Interviewer: What is the target, and where does the binder sit?

Designer: It is an Actinomycetaceae protein of the PF05708 family, labelled an orthopoxvirus protein family. An 89-residue minibinder covers several loops and neighbouring parts of strands and a helix. Nothing here is measured in a lab; structures and effects alike are computed.

Interviewer: The target sequence is: MTHRFRTLSISILSTALAFALSTPAVATPEDTVAQILQITPGVSRDELIHAANDWASENGTTSEEALRMALDQLLEEQSSNAAAHTGSSGAKLNSSPLDAATGSTSTLPKSWYKGDVYYTPTGAPWAHVGIYGGTWWVVEASGPGYKSDWYRHTSITIRSGAKQVYYHVPQATQDAAADYAYNNLRGYRYNLNFAFNKSKNPWMLNCSQLVWYAYKYGAGVDIDSNGGPGVYPHDIVEGPLAHTYANL

The starting binder is: MLDDIDLDDLLDAIDADDDFDDEEKKEIKERAKNGRKFYKKNKDKADEDGRMRFKRKDHPDLDDFRFLQSAIRDVFGKDAVDQDVEIDD

Here is the predicted structure of the unmutated complex.
Amino acid sequence: MTHRFRTLSISILSTALAFALSTPAVATPEDTVAQILQITPGVSRDELIHAANDWASENGTTSEEALRMALDQLLEEQSSNAAAHTGSSGAKLNSSPLDAATGSTSTLPKSWYKGDVYYTPTGAPWAHVGIYGGTWWVVEASGPGYKSDWYRHTSITIRSGAKQVYYHVPQATQDAAADYAYNNLRGYRYNLNFAFNKSKNPWMLNCSQLVWYAYKYGAGVDIDSNGGPGVYPHDIVEGPLAHTYANL
Amino acid sequence: MLDDIDLDDLLDAIDADDDFDDEEKKEIKERAKNGRKFYKKNKDKADEDGRMRFKRKDHPDLDDFRFLQSAIRDVFGKDAVDQDVEIDD
Repeated sequence: MTHRFRTLSISILSTALAFALSTPAVATPEDTVAQILQITPGVSRDELIHAANDWASENGTTSEEALRMALDQLLEEQSSNAAAHTGSSGAKLNSSPLDAATGSTSTLPKSWYKGDVYYTPTGAPWAHVGIYGGTWWVVEASGPGYKSDWYRHTSITIRSGAKQVYYHVPQATQDAAADYAYNNLRGYRYNLNFAFNKSKNPWMLNCSQLVWYAYKYGAGVDIDSNGGPGVYPHDIVEGPLAHTYANL
Repeated sequence: MLDDIDLDDLLDAIDADDDFDDEEKKEIKERAKNGRKFYKKNKDKADEDGRMRFKRKDHPDLDDFRFLQSAIRDVFGKDAVDQDVEIDD
């Protein structure tokens, strides 16, 4: 009789609680939009839905699927950014993404090659990347309130878990990407919409968008190996062409 | 085209560049000289596609050769170097 008092239901509930702690809940369309907007403050609901509709139309899918893909990518980037911080402190992944920003800081070193890319964990939901316009300076979209520009590497702060990569392409390809970034991708306002950041004619640029555009349009190489509606820092540095040569 | 580039002309252009301090200019010149040395040693090792492919572990001077290619393109234009180098690693 005690079995029918749902001790078994409590056991099933415990199983549900375990999966809720280790995996995201399945979202309805309304929940998907709400979660994206929570992660990307400053993006309006109308802007997000319009971008999803446009991407879905271009890619032969539904806006619901586009939004689901966008949320999955955002959550993957959050997890990757958090893991980069906590690699030295443990494997606890149920903390808020902002708690993962407690690592030590240092100054960005010069690159090995022109067109190399650096990655650093951040306190934001996403990590940060920039492209070396030369061995001693970087072109990047630094963040909200800054236009994309170039900076000496010595003016750039990175966090523990940062890394530098080059791509398995000819040096001429990296040079072209770097030159494109310097000549074409400076002066943009910061784009908070990582979810749909691959438009052909951007008004604004975020960090991964800038680096991706440099290679895509400057050199004819797509360094975002997983596709999808957004390009994120971990996609930029973990693709099949990327080679990590320094853990910082 | 690298055979046609006078290294002294490149070094003079680097010396005249106000974007670099004296320490950076010294490093640039050292890397450029090392890169040319690598090129002269290895220029006949291009494959059938005209590409040079090296493992970095076998060729420590490879980094300076790739740097030289970038420096030549910066000074003399994007078409000044017609050789491709890939890292096989």

Each variant mutates the best binder so far, the reference. Take Asp63Ile, in helix 3, where the aspartate touches and hydrogen-bonds to target Tyr113. Does it give the target a stronger partner?

Designer: No, a far weaker one is predicted, with no reliable placement. Isoleucine cannot accept that hydrogen bond, a likely reason.

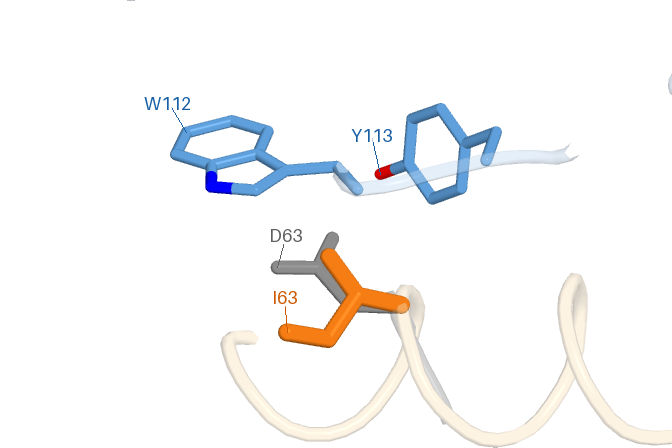
Asp63Ile beside target Trp112 and Tyr113, with the old side chain gray, the new one orange and target residues blue. The close-ups each come from a single predicted structure, whose polar contacts are dashed; the text goes by what most predictions agree on, which may be fewer bonds.

Interviewer: Asp63Glu + Glu86Val changes that same Tyr113 partner and a strand 2 residue resting on target Pro170. Any binding penalty?

Designer: Yes, a large predicted one, and the docking becomes uncertain. Glutamate keeps the charge but may be too long, though the two mutations can't be separated.

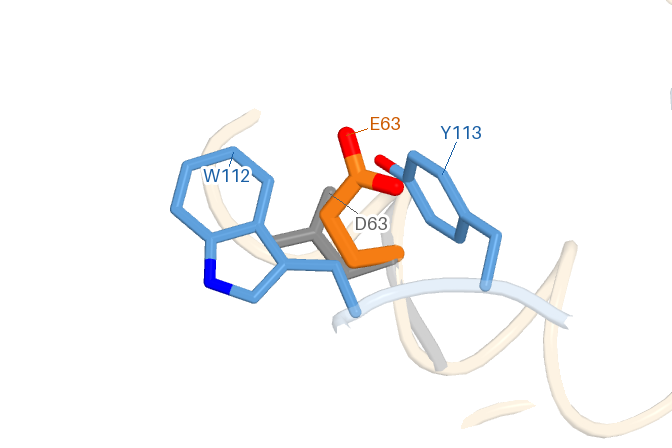
Asp63Glu with target Trp112 and Tyr113.

Interviewer: Arg51, in strand 1, grazes target Pro170, and Gln69, in helix 3, grazes target Gln171 and Asp175. Briefly: Arg51Gln + Gln69Ile and binding?

Designer: Improves it, as modelled, so this becomes the reference. Gln51 still grazes Pro170, and Ile69 has no lasting contact. Binder Arg56 and Arg66 gain hydrogen bonds to target Tyr166 and Gln174, while Ser70 and Phe67 lose some contacts. The benefit may be indirect.

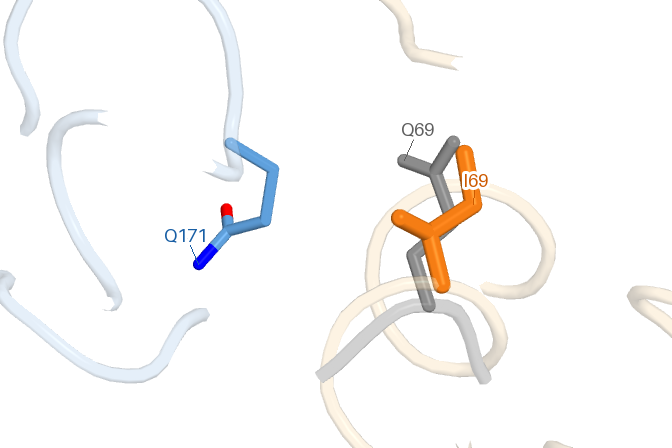
Gln69Ile with target Gln171.

Interviewer: Asp63 still bonds to target Tyr113, and Arg73, along the same helix, touches target Ala172 and salt-bridges to Asp175. Does Asp63Leu + Arg73Lys make a stronger partner?

Designer: No, a much weaker one in the prediction, without a dependable pose. Leucine gives up the hydrogen bond, and lysine has less reach than arginine. Either could matter.

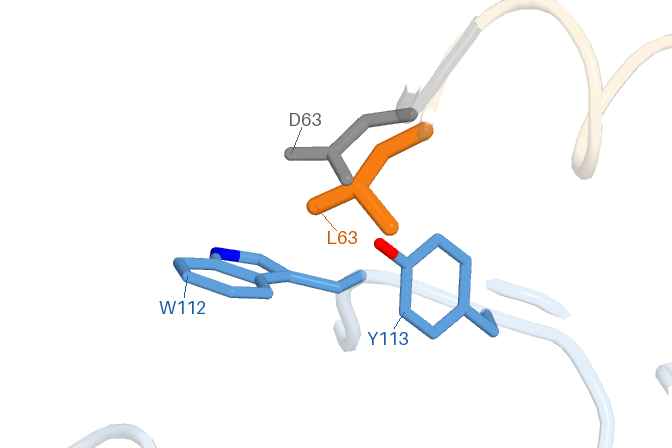
Asp63Leu with target Trp112 and Tyr113.

Interviewer: Any penalty from Asp63Pro alone, at that same Tyr113 contact?

Designer: Yes, a heavy computed penalty, and no clear docking. Proline can disturb a helix, but all four replacements fare badly, which suggests aspartate's short, polar side chain is what fits.

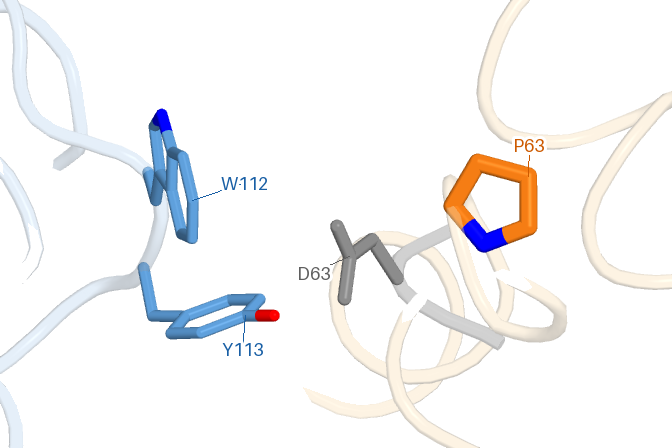
Asp63Pro with target Trp112 and Tyr113.

Interviewer: Now Asp19Asn + Glu24Gln + Glu27Arg + Arg66Glu. Loop residue Asp19 has a backbone bond to target Arg152. In helix 2, Glu24 and Glu27 flank target Trp136 and pair with its Arg152 and Lys110. Arg66, in helix 3, touches target Tyr113 and bonds to Gln171 and Gln174. The effect on binding?

Designer: Severely impairs it, by prediction, leaving no trustworthy pose. Neutralizing or reversing the acids plausibly breaks both salt bridges, but Arg66 changes too.

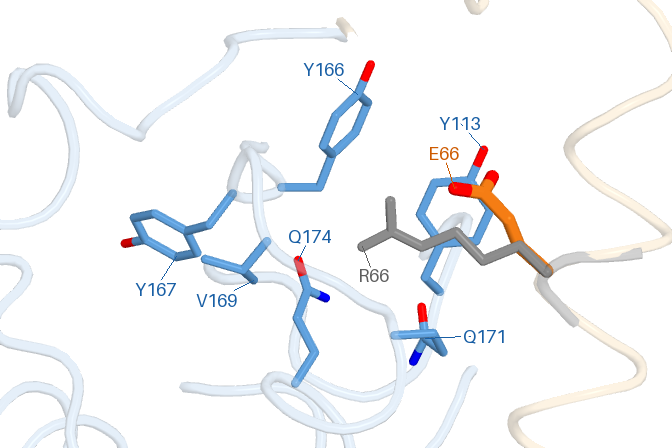
Arg66Glu with target residues including Tyr113, Gln171 and Gln174.

Interviewer: Arg73 pairs with target Asp175, and terminal Asp89 hydrogen-bonds to target Tyr166, His168 and His243. Is Arg73Lys + Asp89Leu a stronger partner?

Designer: No, it is expected to be far weaker, and its position is unresolved. Leucine's side chain cannot make those bonds, though the lysine may share the blame.

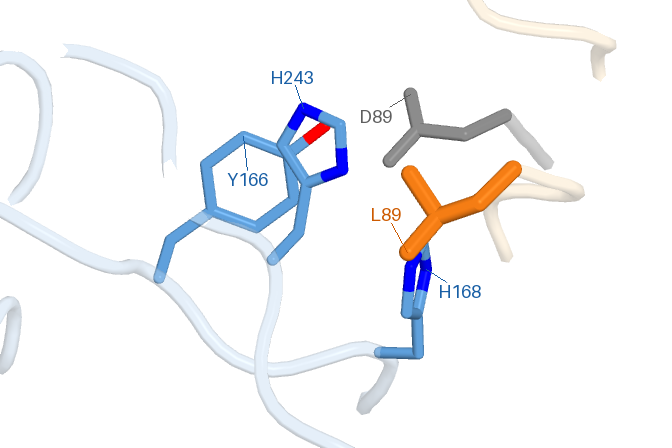
Asp89Leu with target Tyr166, His168 and His243.

Interviewer: Glu86 lies against target His168, Val169 and Pro170. Any penalty from Glu86Ile?

Designer: None; it's a predicted bonus, and we carry it forward. Isoleucine touches the same residues, and binder Arg66 gains a bond to Val169's backbone. A branched, nonpolar side chain probably suits both the strand and this largely nonpolar patch. That hints that Asp63Glu was the costlier companion of Glu86Val.

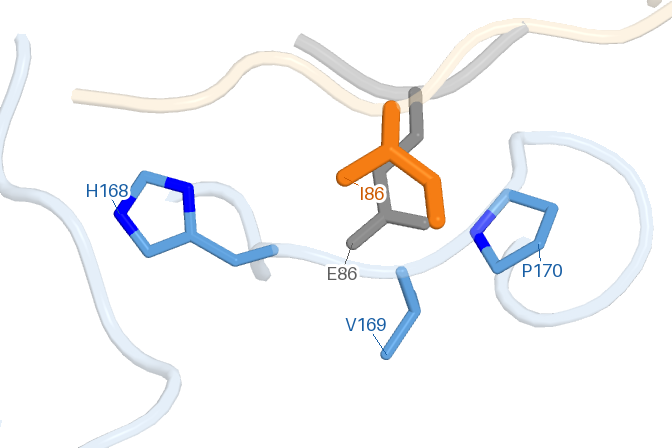
Glu86Ile with target His168, Val169 and Pro170.

Interviewer: What about Leu11Phe + Ala71Gln + Gln83Val + Ile87Val? The first three, in helix 1, helix 3 and a loop, make no regular target contact. Ile87, in strand 2, touches target Tyr113 and Tyr166 and bonds to His168 through its backbone.

Designer: Modelled binding improves, and all four stay. Val87 keeps Tyr166 and the backbone bond but lets go of Tyr113, and the other three remain off the interface. Binder Arg56 loses target Tyr166, and Asp63 loses target Trp112. The contacts don't explain the gain.

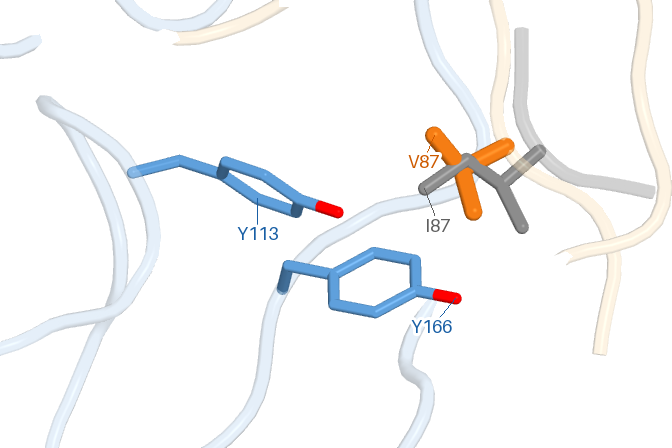
Ile87Val with target Tyr113 and Tyr166.

Interviewer: Ile28, in helix 2, rests on target Trp136, and Gln51 skims target Pro170. Does Ile28Leu + Gln51Arg beat the reference?

Designer: No, it is a far weaker predicted partner. Leu28 only brushes Trp136, Arg51 still skims Pro170, and binder Phe20 loses target Trp137, despite new contacts from Phe67 and Asp74. Looser tryptophan packing may be responsible, but this also undoes an accepted mutation.

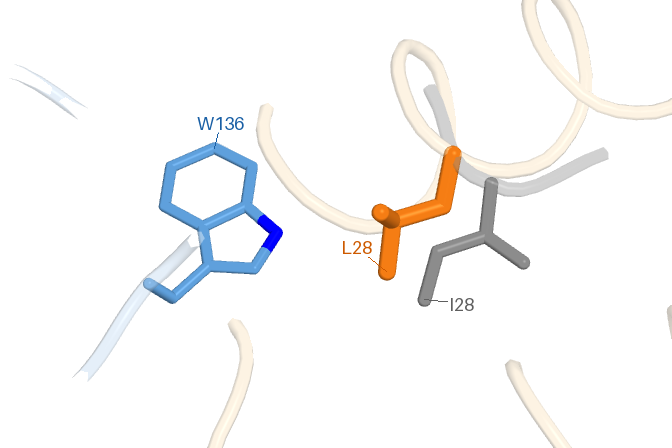
Ile28Leu with target Trp136.

Interviewer: Loop residue Phe20 covers target Trp136 and Trp137. Glu24, Glu27 and helix 3's Asp74 pair with target Arg152, Lys110 and Lys114, with Asp74 also near the like-charged Asp179. Any penalty from Phe20Tyr + Glu24Asn + Glu27Ala + Asp74Glu?

Designer: Yes, a steep one is computed, with no convincing placement. Losing two salt-bridging acids is a plausible cause, though no mutation is isolated.

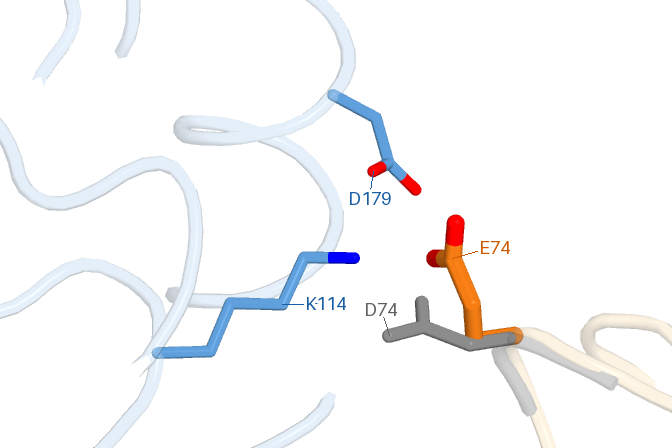
Asp74Glu with target Lys114 and Asp179.

Interviewer: Asp61 and Leu62, in helix 3, have no consistent target contact. Briefly: Asp61Gly + Leu62Val and binding?

Designer: Improves it in the prediction, giving a new reference. Neither new residue engages the target, but binder Arg66 adds a bond to target Tyr167's backbone. Perhaps the helix settles a little differently.

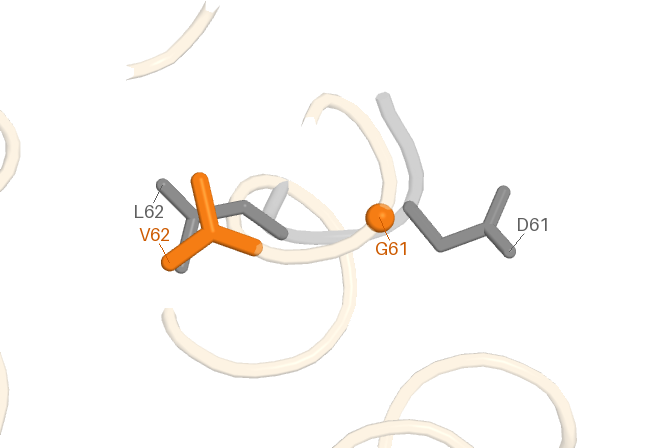
Asp61Gly + Leu62Val, with no target residue close enough to draw.

Interviewer: Glu27 and Arg73 hold their salt bridges, Arg31 in helix 2 bonds to target Trp112's backbone, and Asp89 bonds to target His168 and His243. Is Glu27Tyr + Arg31Ile + Arg73Lys + Asp89Ser a stronger partner?

Designer: No, a much weaker one is modelled, and its docking is unreliable. Four polar contacts change together. Arg73Lys has appeared in three poor variants, but never alone.

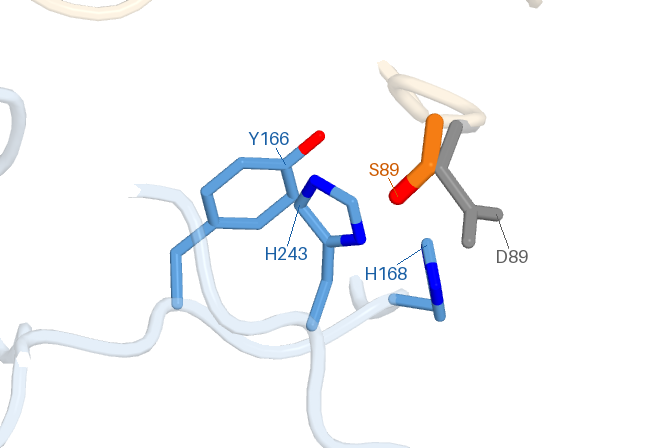
Asp89Ser with target Tyr166, His168 and His243.

Interviewer: Arg66 now lies on target Tyr113 and Gln171, bonding to Gln171, Gln174 and the backbones of Tyr167 and Val169. Any penalty from Arg66Tyr?

Designer: Yes, a large predicted penalty, with no settled pose. Arginine's guanidinium group donates several hydrogen bonds at once, which tyrosine's lone hydroxyl presumably cannot match.

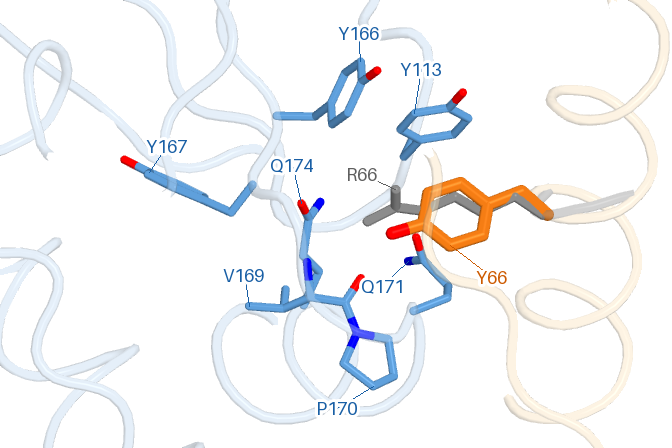
Arg66Tyr with target residues including Tyr167, Val169, Gln171 and Gln174.

Interviewer: And Arg66Lys + Lys78Arg, changing that same arginine and a loop lysine that just reaches target Asp179?

Designer: It greatly impairs computed binding, and the placement is doubtful. Lysine keeps the charge, so arginine's shape and spread of donors seem important, although Lys78Arg could contribute.

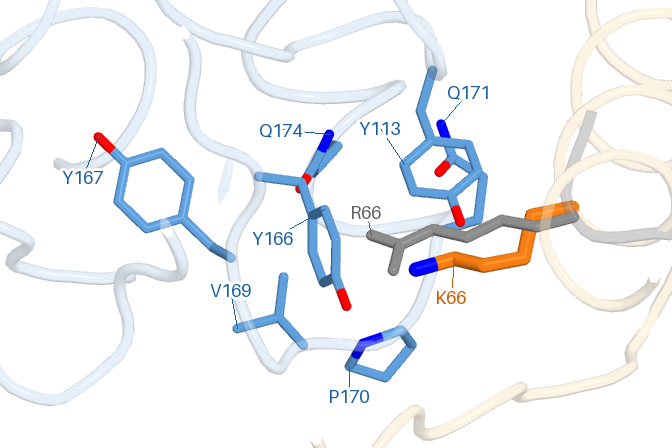
Arg66Lys with target residues including Tyr167, Val169, Gln171 and Gln174.

Interviewer: Glu27 touches target Trp136 and pairs with Lys110. Ser70, in helix 3, touches target Gln171 and bonds to Asp175. Does Glu27Asp + Ser70Ile make a stronger partner?

Designer: No, a far weaker one is expected, docked differently. Asp27 has no stable contact, and Ile70 meets target Trp137, Trp150 and Tyr182. A shorter acid or a bulky replacement for serine may each spoil the original fit.

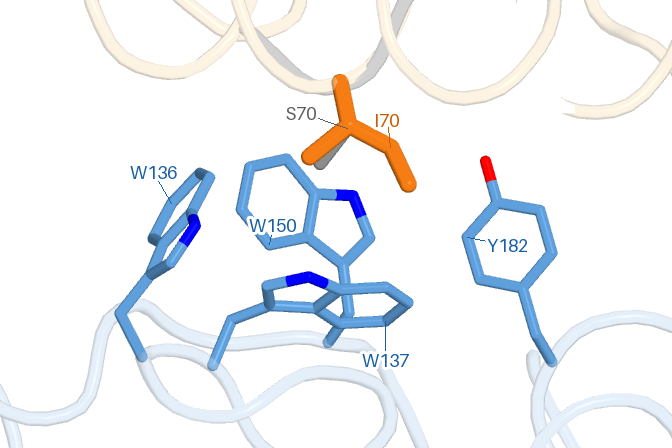
Ser70Ile with target Trp136, Trp137, Trp150 and Tyr182.

Interviewer: Arg31 bonds to target Trp112, and Phe67, in helix 3, brushes it and Thr135. In strand 2, Asp84 bonds to the backbone of target Gln171 and Ala172, while Val87 contacts target Tyr166 and His168. Any penalty from Arg31Trp + Phe67Asn + Asp84Leu + Val87Met?

Designer: Yes, a severe one in the prediction, with no credible pose. Lost hydrogen bonds from Arg31 and Asp84 are candidates, but any of the four could be involved.

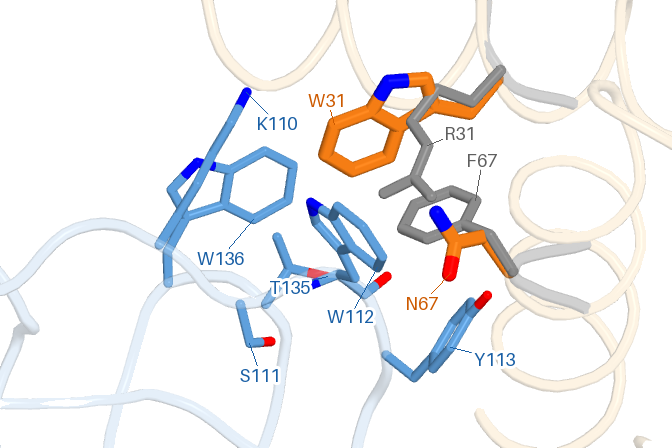
Phe67Asn and Arg31Trp with target residues including Lys110, Trp112, Thr135 and Trp136.

Interviewer: Briefly: Glu27Met + Phe67Met, replacing the partner of target Lys110 and that lightly touching phenylalanine?

Designer: It sharply impairs predicted binding. Met27 has no lasting contact, and Met67 grazes target Tyr113. Binder Asp19 and Phe20 leave target Arg152 and the tryptophan pair for Lys110, while Arg56 regains Tyr166. Glu27 may hold this side in register, though it is never changed alone.

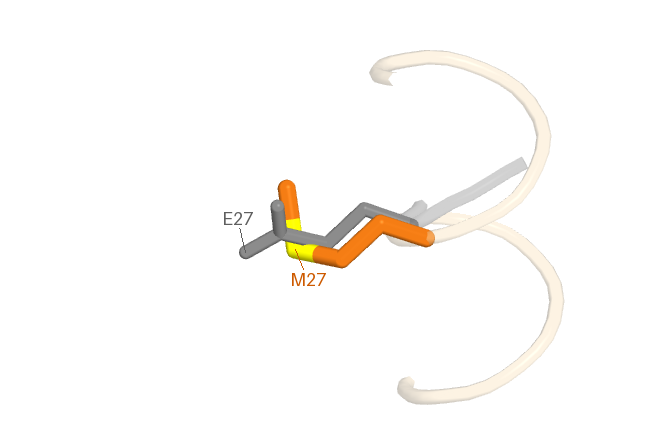
Glu27Met, with no target residue close enough to draw.

Interviewer: Which design comes out best?

Designer: The reference carrying Arg51Gln + Gln69Ile, Glu86Ile, Leu11Phe + Ala71Gln + Gln83Val + Ile87Val, and Asp61Gly + Leu62Val. Its predicted binding is far better than the start's, with a confidently modelled interface.

Its sequence is: MLDDIDLDDLFDAIDADDDFDDEEKKEIKERAKNGRKFYKKNKDKADEDGQMRFKRKDHPGVDDFRFLISQIRDVFGKDAVDVDVIVDD

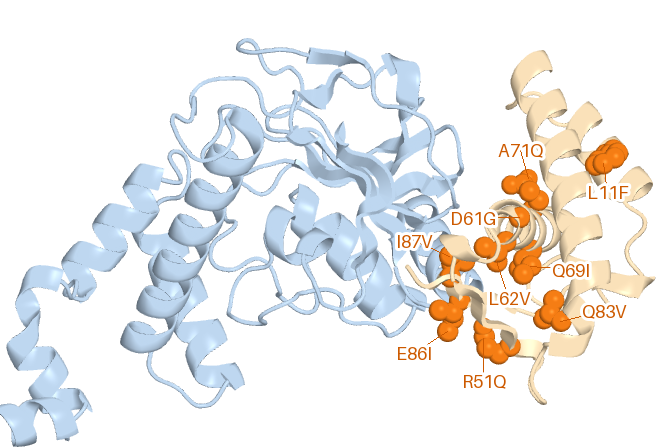
The final complex, target pale blue and binder pale orange, with side chains that differ from the start as orange spheres.

Interviewer: So what does this target want from a binder?

Designer: The predictions most clearly favor Asp63 against target Tyr113, Arg66 bonding into the target's Tyr167 to Gln174 stretch, and nonpolar Ile86 over target His168 to Pro170. Single mutations support each.

Combined mutations suggest keeping Phe20 and Ile28 on the target's tryptophan pair, acids at binder positions 24, 27 and 74 opposite its positive charges, and small, polar Ser70 with Arg73 at its Asp175. Hydrogen bonding from binder Arg31, Asp84 and Asp89 also looks worth preserving.

The predictions disfavor trading these polar contacts for hydrophobic bulk, or assuming that a like-charged substitute will do. The modelled gains come from variants that adjust strand packing or peripheral residues while keeping the salt bridges, Asp63 and Arg66.